Client: The target is the Cro/CI family transcriptional regulator of prophage MuSo1, from Gammaproteobacteria.

Target sequence: MDTLSDRLDELRGNLSYKALAELAGMSESGMRKYFPPFNSLPTIDKALRIARVFNVNLEWLATGQGPKHPEIDAELMARRDEFDEEYALIDGYHITVSAGHGAFNDDHEVKRKLAFRRKWLTFRKLTPDNLVVVFAKGDSMEPTIHSGDSILVDISKNQIEDGSIFVLRLGEELYAKRLQKNFDGGITIISDNRDDYPLQVVPASQLDSLAVIGKVVWAGHDFF

Starting nanobody, numbered sequentially like the target: QVQLQESGGGLVQPGGSLRLSCAASGRTSGIQAMSWFRQAPGKEREFVAVALLIFNRTFYADSVQGRFTVSRDDAKNTVYLQMNSLKPEDTAVYYCAISYNGYGTNSYQYWGQGTQVTVSS

In silico complex, binder last:
């Protein structure tokens, strides 16, 4: 590997010139000229774009000298390891309704992550992989849960427990509601804002329309 | 009202691979989970893997973790089970199931007819 073009061609491997050009923000014809047999030299800005695509050092790409890949600071890696040992990152979802064509699901994109101490999760017998965060909308669970609250949900807990709060799918929206089992096999859905939200009863014959997502185990409220 | 069509079962040697497909049609809106179960002769039906559609999460039974992979094609309303490093104990009828209201074993309302997977030398 004696030239920049030789190093580029090795890095490219089986990747097409078109795909590489798209990743680097260049035209296919412009990209192709940097490779054998043309061997044109890219400008510094274009060499840097290509180096970033392959995560290689510009000096190595240009000259073959020095380390091929950026060095990761050992102290930075140690700090990341300490964080990961102490904290679990839990995915936070903004759930919205969409009329997707042929899609199984509406919007399930992760919008942000929340960190929880692993020691606290262990104490509460919560497994990080079973946890998600959702964000409350509306006032139906006031004063217990306010609109905009972060809600930690254990999705392994879909068996109804009397007096516990669960996230439900009702139609196209997610709601936090308190649930109580009825003796006839039905379920009472309780909004803690009782003045504005009457009880709802789901008879046993209609339980398959009630989608229990998981148990609410924590809520975070911002006082801004 | 939802229809499930499974495919991809068959006979394979130990260590081999198979890919199962489960295509859903009809009422596909609101599906919370699509799961794979299996039942070997003389055994109870057991959970294999699930794709949780609302949170884009997958879970696996311990017996298949690392060997089986669930994937999705949302445009086709199809879930796949890639089975690698197959063992004789994986021999079973494999069922696709969907749920609108949870993903525990008793939460599945609609089931496919099953596809036979046989792993033998």
């Amino acid at each position: 590997m004696d030239t920049l073009s030789d190093r580029l061609d090795e890095l490219r491997g089986n990747l097409s010139y078109k795909a590489l050009a798209e990743l680097a923000g260049m035209s296919e014809s412009g990209m192709r000229k940097y490779f054998p047999p043309f061997n044109s030299l890219p400008t510094i800005d274009k060499a840097l774009r290509i180096a970033r695509v392959f995560n290689v050092n510009l000096e190595w790409l240009a000259t073959g000298q020095g380390p091929k890949h950026p060095e990761i600071d050992a102290e930075l890696m140690a700090r990341r390891d300490e964080f990961d040992e102490e904290y679990a990152l839990i995915d936070g979802y903004h759930i919205t309704v969409s009329a997707g064509h042929g899609a199984f699901n509406d919007d399930h994109e992760v919008k942000r992550k929340l960190a929880f101490r692993r020691k606290w999760l262990t104490f509460r017998k919560l497994t990080p992989d079973n946890l998600v965060v959702v964000f409350a909308k509306g006032d139906s669970m006031e004063p217990t849960i306010h609109s905009g609250d972060s809600i930690l949900v254990d999705i392994s807990k879909n068996q109804i427990e009397d007096g516990s709060i669960f996230v439900l799918r009702l139609g196209e929206e997610l709601y936090a509601k308190r649930l109580q089992k009825n003796f006839d096999g039905g379920i009472t859905i309780i909004s803690d804002n009782r003045d504005d939200y009457p009880l709802q009863v789901v008879p046993a014959s209609q339980l398959d329309s009630l989608a229990v997502i998981g148990k609410v185990v924590w809520a975070g409220h911002d006082f801004f | 009202q939802v229809q499930l069509q499974e495919s991809g079962g068959g006979l394979v040697q130990p260590g081999g691979s198979l890919r199962l497909s489960c295509a859903a049609s009809g009422r596909t809106s609101g599906i919370q989970a699509m799961s794979w179960f299996r039942q070997a002769p003389g055994k109870e039906r057991e959970f294999v893997a699930v794709a949780l559609l609302i949170f884009n999460r997958t879970f696996y039974a311990d017996s298949v973790q690392g060997r089986f992979t669930v994937s999705r094609d949302d445009a086709k309303n199809t879930v796949y089970l890639q089975m690698n490093s197959l063992k004789p104990e994986d021999t079973a009828v494999y069922y696709c199931a969907i749920s609108y209201n949870g993903y525990g074993t008793n939460s599945y309302q609609y089931w496919g007819q099953g596809t036979q997977v046989t792993v033998s030398s």

Consultant: All structures and binding outcomes here are computed, not measured.

Client: The first candidate is I54T/N101I/G102M. Binder I54 rests against target I95 and L174, N101 meets target A211, and G102 grazes target N158 and V212. True or false: these swaps favor predicted binding.

Consultant: False; they are predicted to disfavor it. No reliable pose emerges, so the contacts cannot show which swap is responsible.

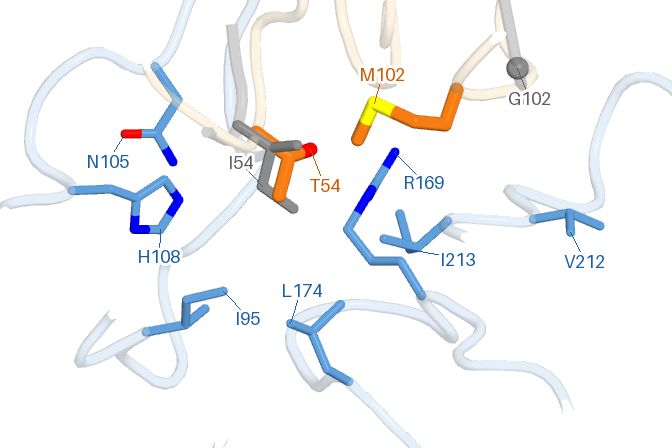
I54T/G102M near target I95, L174 and V212, with old side chains gray, new ones orange and target residues blue. These views use one predicted model apiece and draw its polar contacts as dashes; some don't hold up in repeat predictions, and the text doesn't count them.

Client: In Q32L/R57Y, the original Q32 brushes target A211 to I213, while R57 forms a salt bridge with target D91 and hydrogen-bonds to the D129 and L131 backbones. Does binding improve on the baseline?

Consultant: No, predicted binding declines, without a dependable pose. Tyrosine may suit those backbone carbonyls less than a flexible, positive side chain, though Q32L could also contribute.

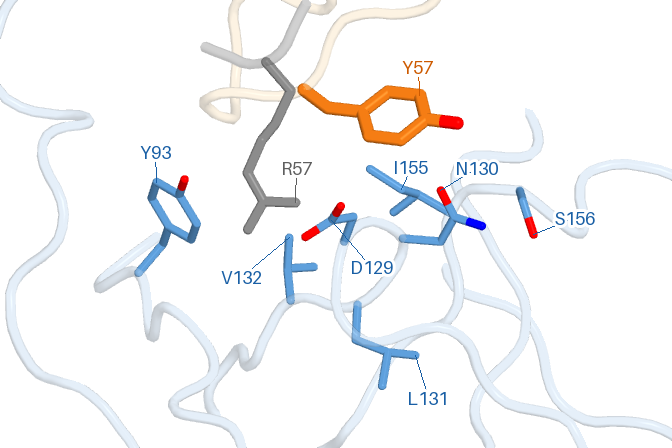
R57Y beside target D129 and L131.

Client: T28S/R57K/Y103P changes that same arginine, plus T28, which skims target A103, and Y103, which leans on target I155 and hydrogen-bonds to its backbone. Tighter or looser?

Consultant: Looser, as modelled, with placement uncertain. Proline cannot supply tyrosine's hydrogen bond and may distort CDR3, but its effect is not isolated.

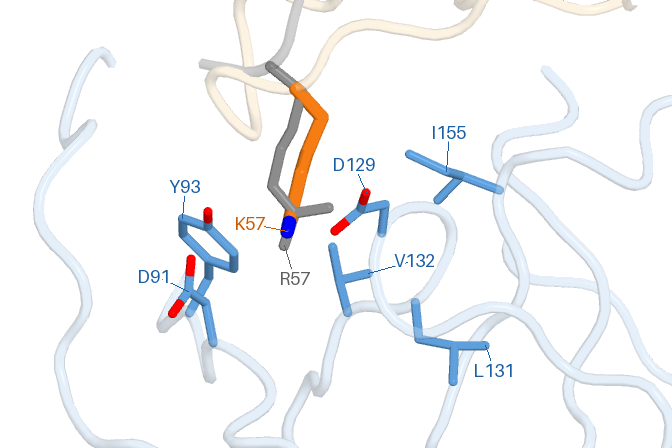
R57K beside target D91, D129 and L131.

Client: I54Q/N101V replaces the isoleucine against target I95 and L174 and the asparagine against target A211. Does it give better affinity than the baseline?

Consultant: No, poorer predicted affinity, and no trustworthy pose. Glutamine may fit that greasy patch badly, or valine may be at fault.

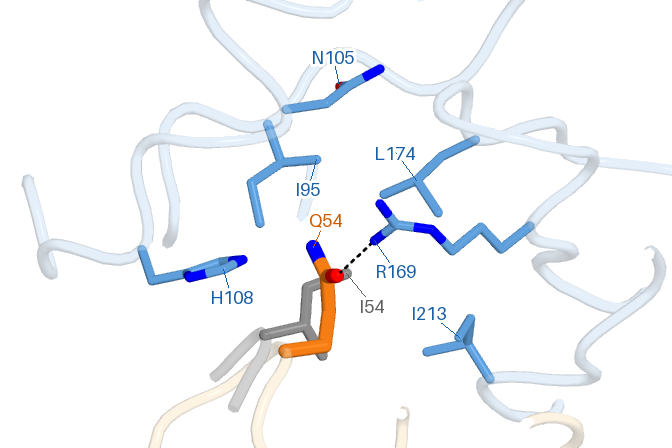
I54Q near target I95 and L174.

Client: I54T/F55M alters that isoleucine and its neighbor F55, which nestles among target Y93, I95, V132, V134, I155 and I213, its backbone hydrogen-bonded to Y93. True or false: this favors binding.

Consultant: False; it is expected to disfavor binding, and the pose is unresolved. Flexible methionine plausibly fills this hydrophobic pocket less well than a ring, although threonine arrives alongside it.

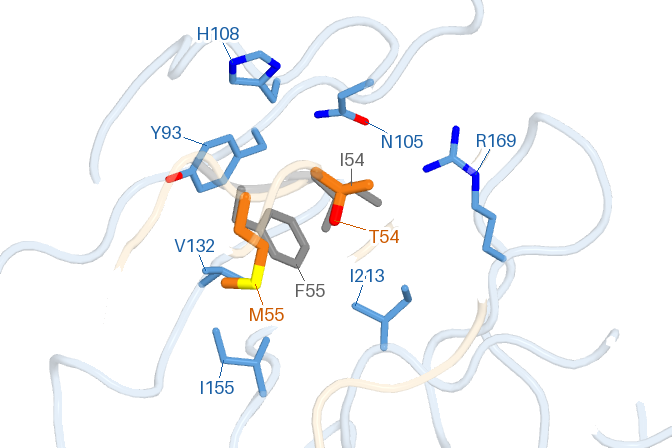
I54T/F55M laid onto the earlier pose, near target Y93, V132 and I213.

Client: I54T/N56H pairs the threonine swap, by target I95 and L174, with replacing N56, which lies against target H108. Is binding improved?

Consultant: No, predicted binding is on a par. Binder T54 hydrogen-bonds to target R169, H56 only grazes target H108, and R57 gains contact with target I155. The new bond may offset lost packing. The starting design remains the baseline.

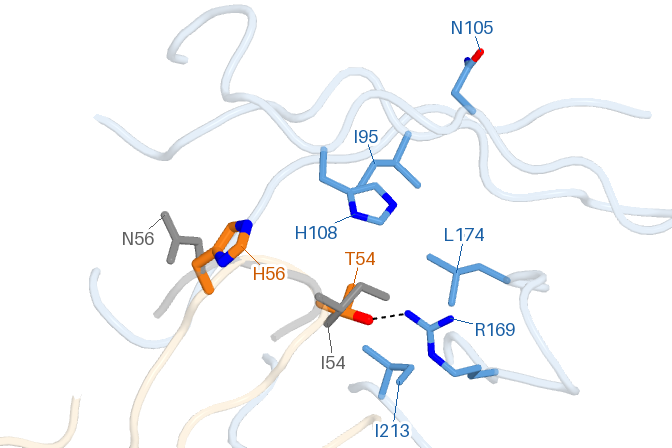
I54T/N56H near target H108, R169 and L174.

Client: Y103W/G104N replaces the CDR3 tyrosine on target I155 and a glycine that scarcely reaches target N158. Tighter or looser?

Consultant: Tighter, by prediction, so this becomes the baseline. W103 keeps the hydrogen bond to target I155's backbone, lies against S156 and N158, and bonds to N158 through its own backbone. Binder N104 also meets N158. Elsewhere, binder Q32 and F59 pick up target R169 and N130, respectively. The larger pair probably covers this target loop more fully.

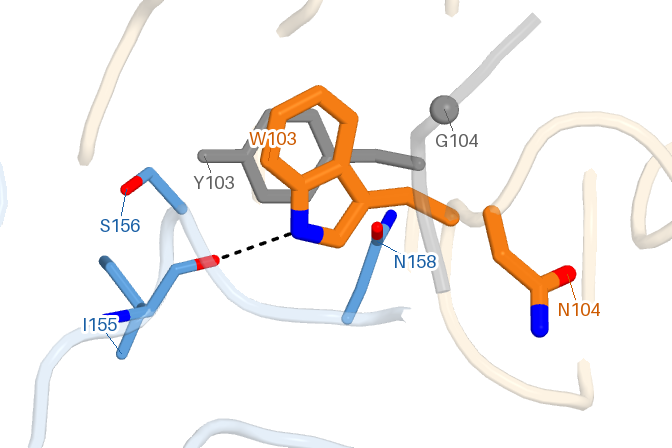
Y103W/G104N beside target I155, S156 and N158.

Client: R57K/F59D changes the arginine bonded to target D91, Y93, D129 and L131, and the phenylalanine against target N130 and I155. Does affinity beat the baseline's?

Consultant: No, predicted affinity is far poorer, with no credible pose. Putting a carboxylate in place of a ring beside hydrophobic I155 is a likely cost; lysine's share cannot be separated here.

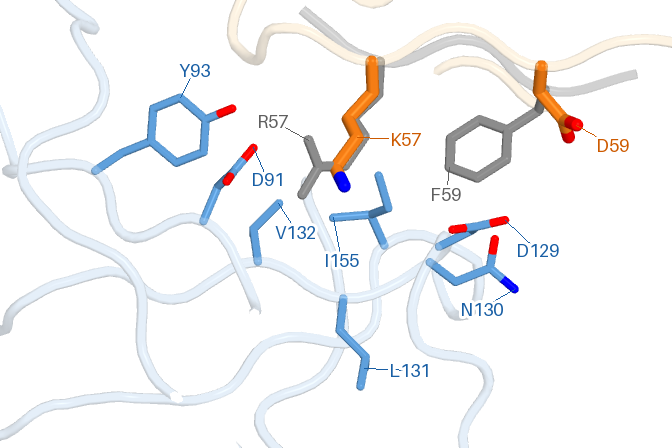
R57K/F59D near target D91, N130 and I155.

Client: F55L/Y100F/Q109T changes the pocket phenylalanine, plus Y100 and Q109, which lightly touch target R169 and D208, respectively. True or false: this favors binding.

Consultant: False; it strongly disfavors predicted binding, and no pose is convincing. As with methionine, leucine's hydrophobicity may not make up for the missing ring, though neither swap is tested alone.

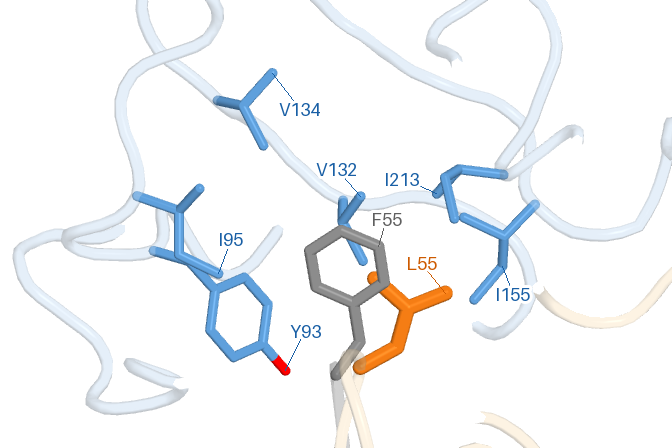
F55L laid onto the earlier pose, among target Y93, I95, V132 and I213.

Client: In Q32H/N101T, the outgoing Q32 contacts target R169, while N101 touches target A211 and hydrogen-bonds to the D208 backbone. Does binding improve?

Consultant: Yes, predicted binding improves, and both swaps join the baseline. H32 settles against target I213. T101 contacts target R169 and A211, its backbone bonding to R169. Binder T28 gains target F104, while I54 loses target L174 and F55 loses target V134. The pair may fit better along the target strand carrying A211 and I213.

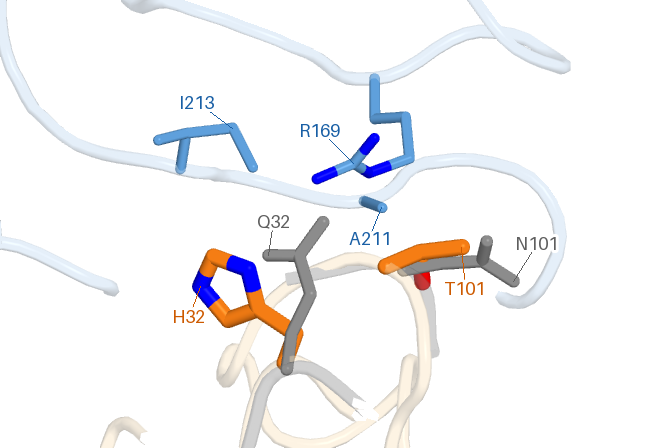
Q32H/N101T near target R169, A211 and I213, with the old binder laid onto the new pose.

Client: R27D/W103Y replaces an arginine with no steady target contact and the tryptophan along target I155, S156 and N158. Is affinity better?

Consultant: No, computed affinity is much poorer, and placement is unreliable. Returning to tyrosine may sacrifice loop coverage, but the starting design holds a pose with it, so the charge reversal may matter too.

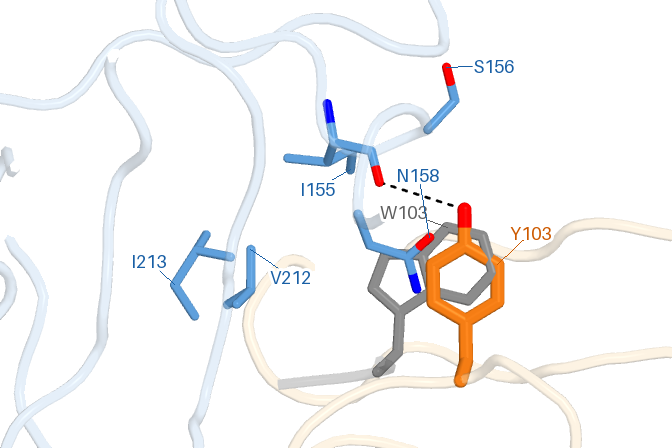
W103Y beside target I155, S156 and N158.

Client: For L53S/R57K/G102T, L53 rests on target F104, R57 engages target D91, D129 and I155, and G102 skims target A211 to I213. Tighter or looser?

Consultant: Far tighter in the prediction, making this the baseline. The pose shifts. S53 hydrogen-bonds to target R169, and T102 presses against target V212. K57 keeps target I155 and the D129 backbone bond but lacks the D91 salt bridge. Binder R27 gains a salt bridge and hydrogen bond with target D208, and H32 gains target A211, while binder A24, T28 and I31 leave target F104.

Trading F104 for these contacts may explain the gain, though no single swap can be credited. Lysine is evidently tolerated here, suggesting its companion swaps drive the earlier losses.

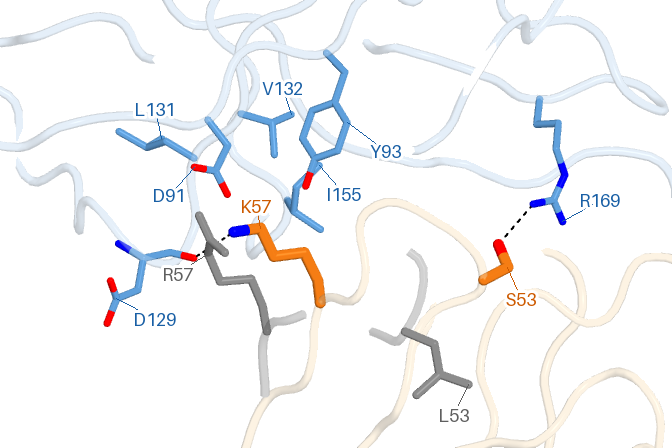
L53S/R57K near target D91, D129, I155 and R169.

Client: F59Y/Y100D changes F59, against target N130, I155 and S156, and Y100, now against target D208. True or false: this favors binding.

Consultant: False; it is predicted to disfavor binding heavily, leaving no reliable pose. Aspartate may repel D208, and tyrosine's added hydroxyl may crowd the site around I155.

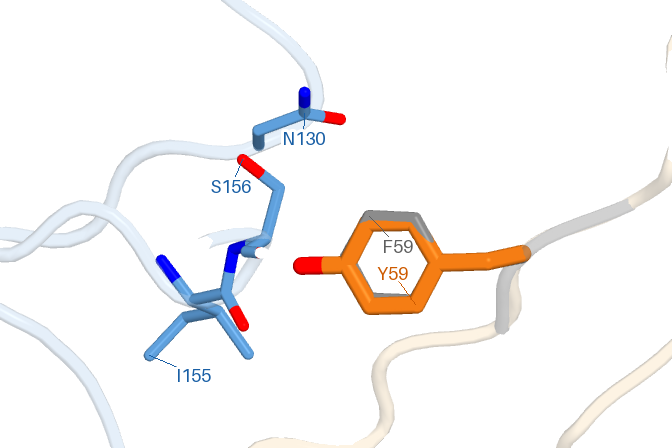
F59Y laid onto the earlier pose, beside target N130, I155 and S156.

Client: S53G/T101N replaces the serine bonded to target R169 and the threonine that touches target L207 and bonds to the L207 and V212 backbones. Is binding improved?

Consultant: No, predicted binding declines sharply. G53 merely brushes target H108, N101 retains only the backbone bond with target V212, and binder I54 loses target H108. Losing both hydroxyl groups probably removes anchors for the shifted pose.

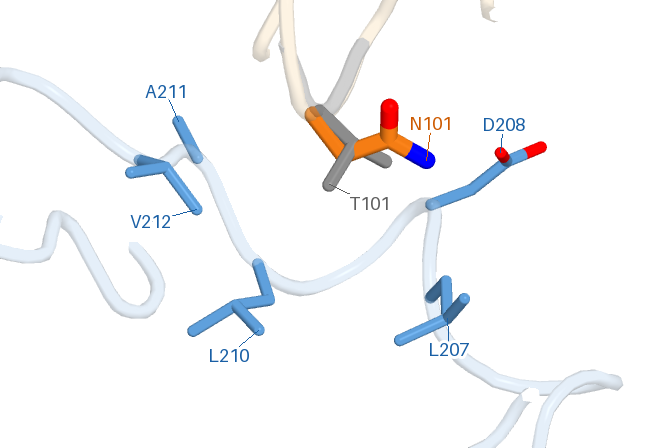
T101N near target L207, D208 and V212.

Client: Which design is best overall?

Consultant: The one carrying Q32H/L53S/R57K/N101T/G102T/Y103W/G104N, which has a confidently modelled interface and far better predicted binding than the start.

Its sequence: QVQLQESGGGLVQPGGSLRLSCAASGRTSGIHAMSWFRQAPGKEREFVAVALSIFNKTFYADSVQGRFTVSRDDAKNTVYLQMNSLKPEDTAVYYCAISYTTWNTNSYQYWGQGTQVTVSS

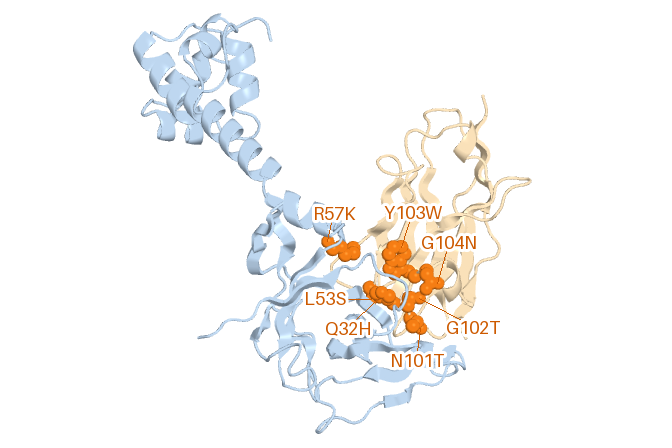
The final complex, with the target pale blue, the binder pale orange and changed side chains as orange spheres.

Client: What does this target want from a binder?

Consultant: The predictions favor a hydrophobic CDR2 center: F55 in the target pocket around Y93, V132 and I213, flanked by binder I54 and F59. They favor small hydroxyl side chains at binder 53 and 101, bonding to target R169 and L207, with T102 and H32 along the target's A211 to I213 strand. Binder W103 and N104 cover the loop around target N158. Positive side chains suit binder 57, by target D129's backbone, and 27, by target D208.

They disfavor aliphatic replacements at binder 55, tyrosine at 57 or 59, proline at 103, glycine at 53, and aspartate at 27, 59 or 100. Every candidate combines swaps, so each single-position preference remains an inference.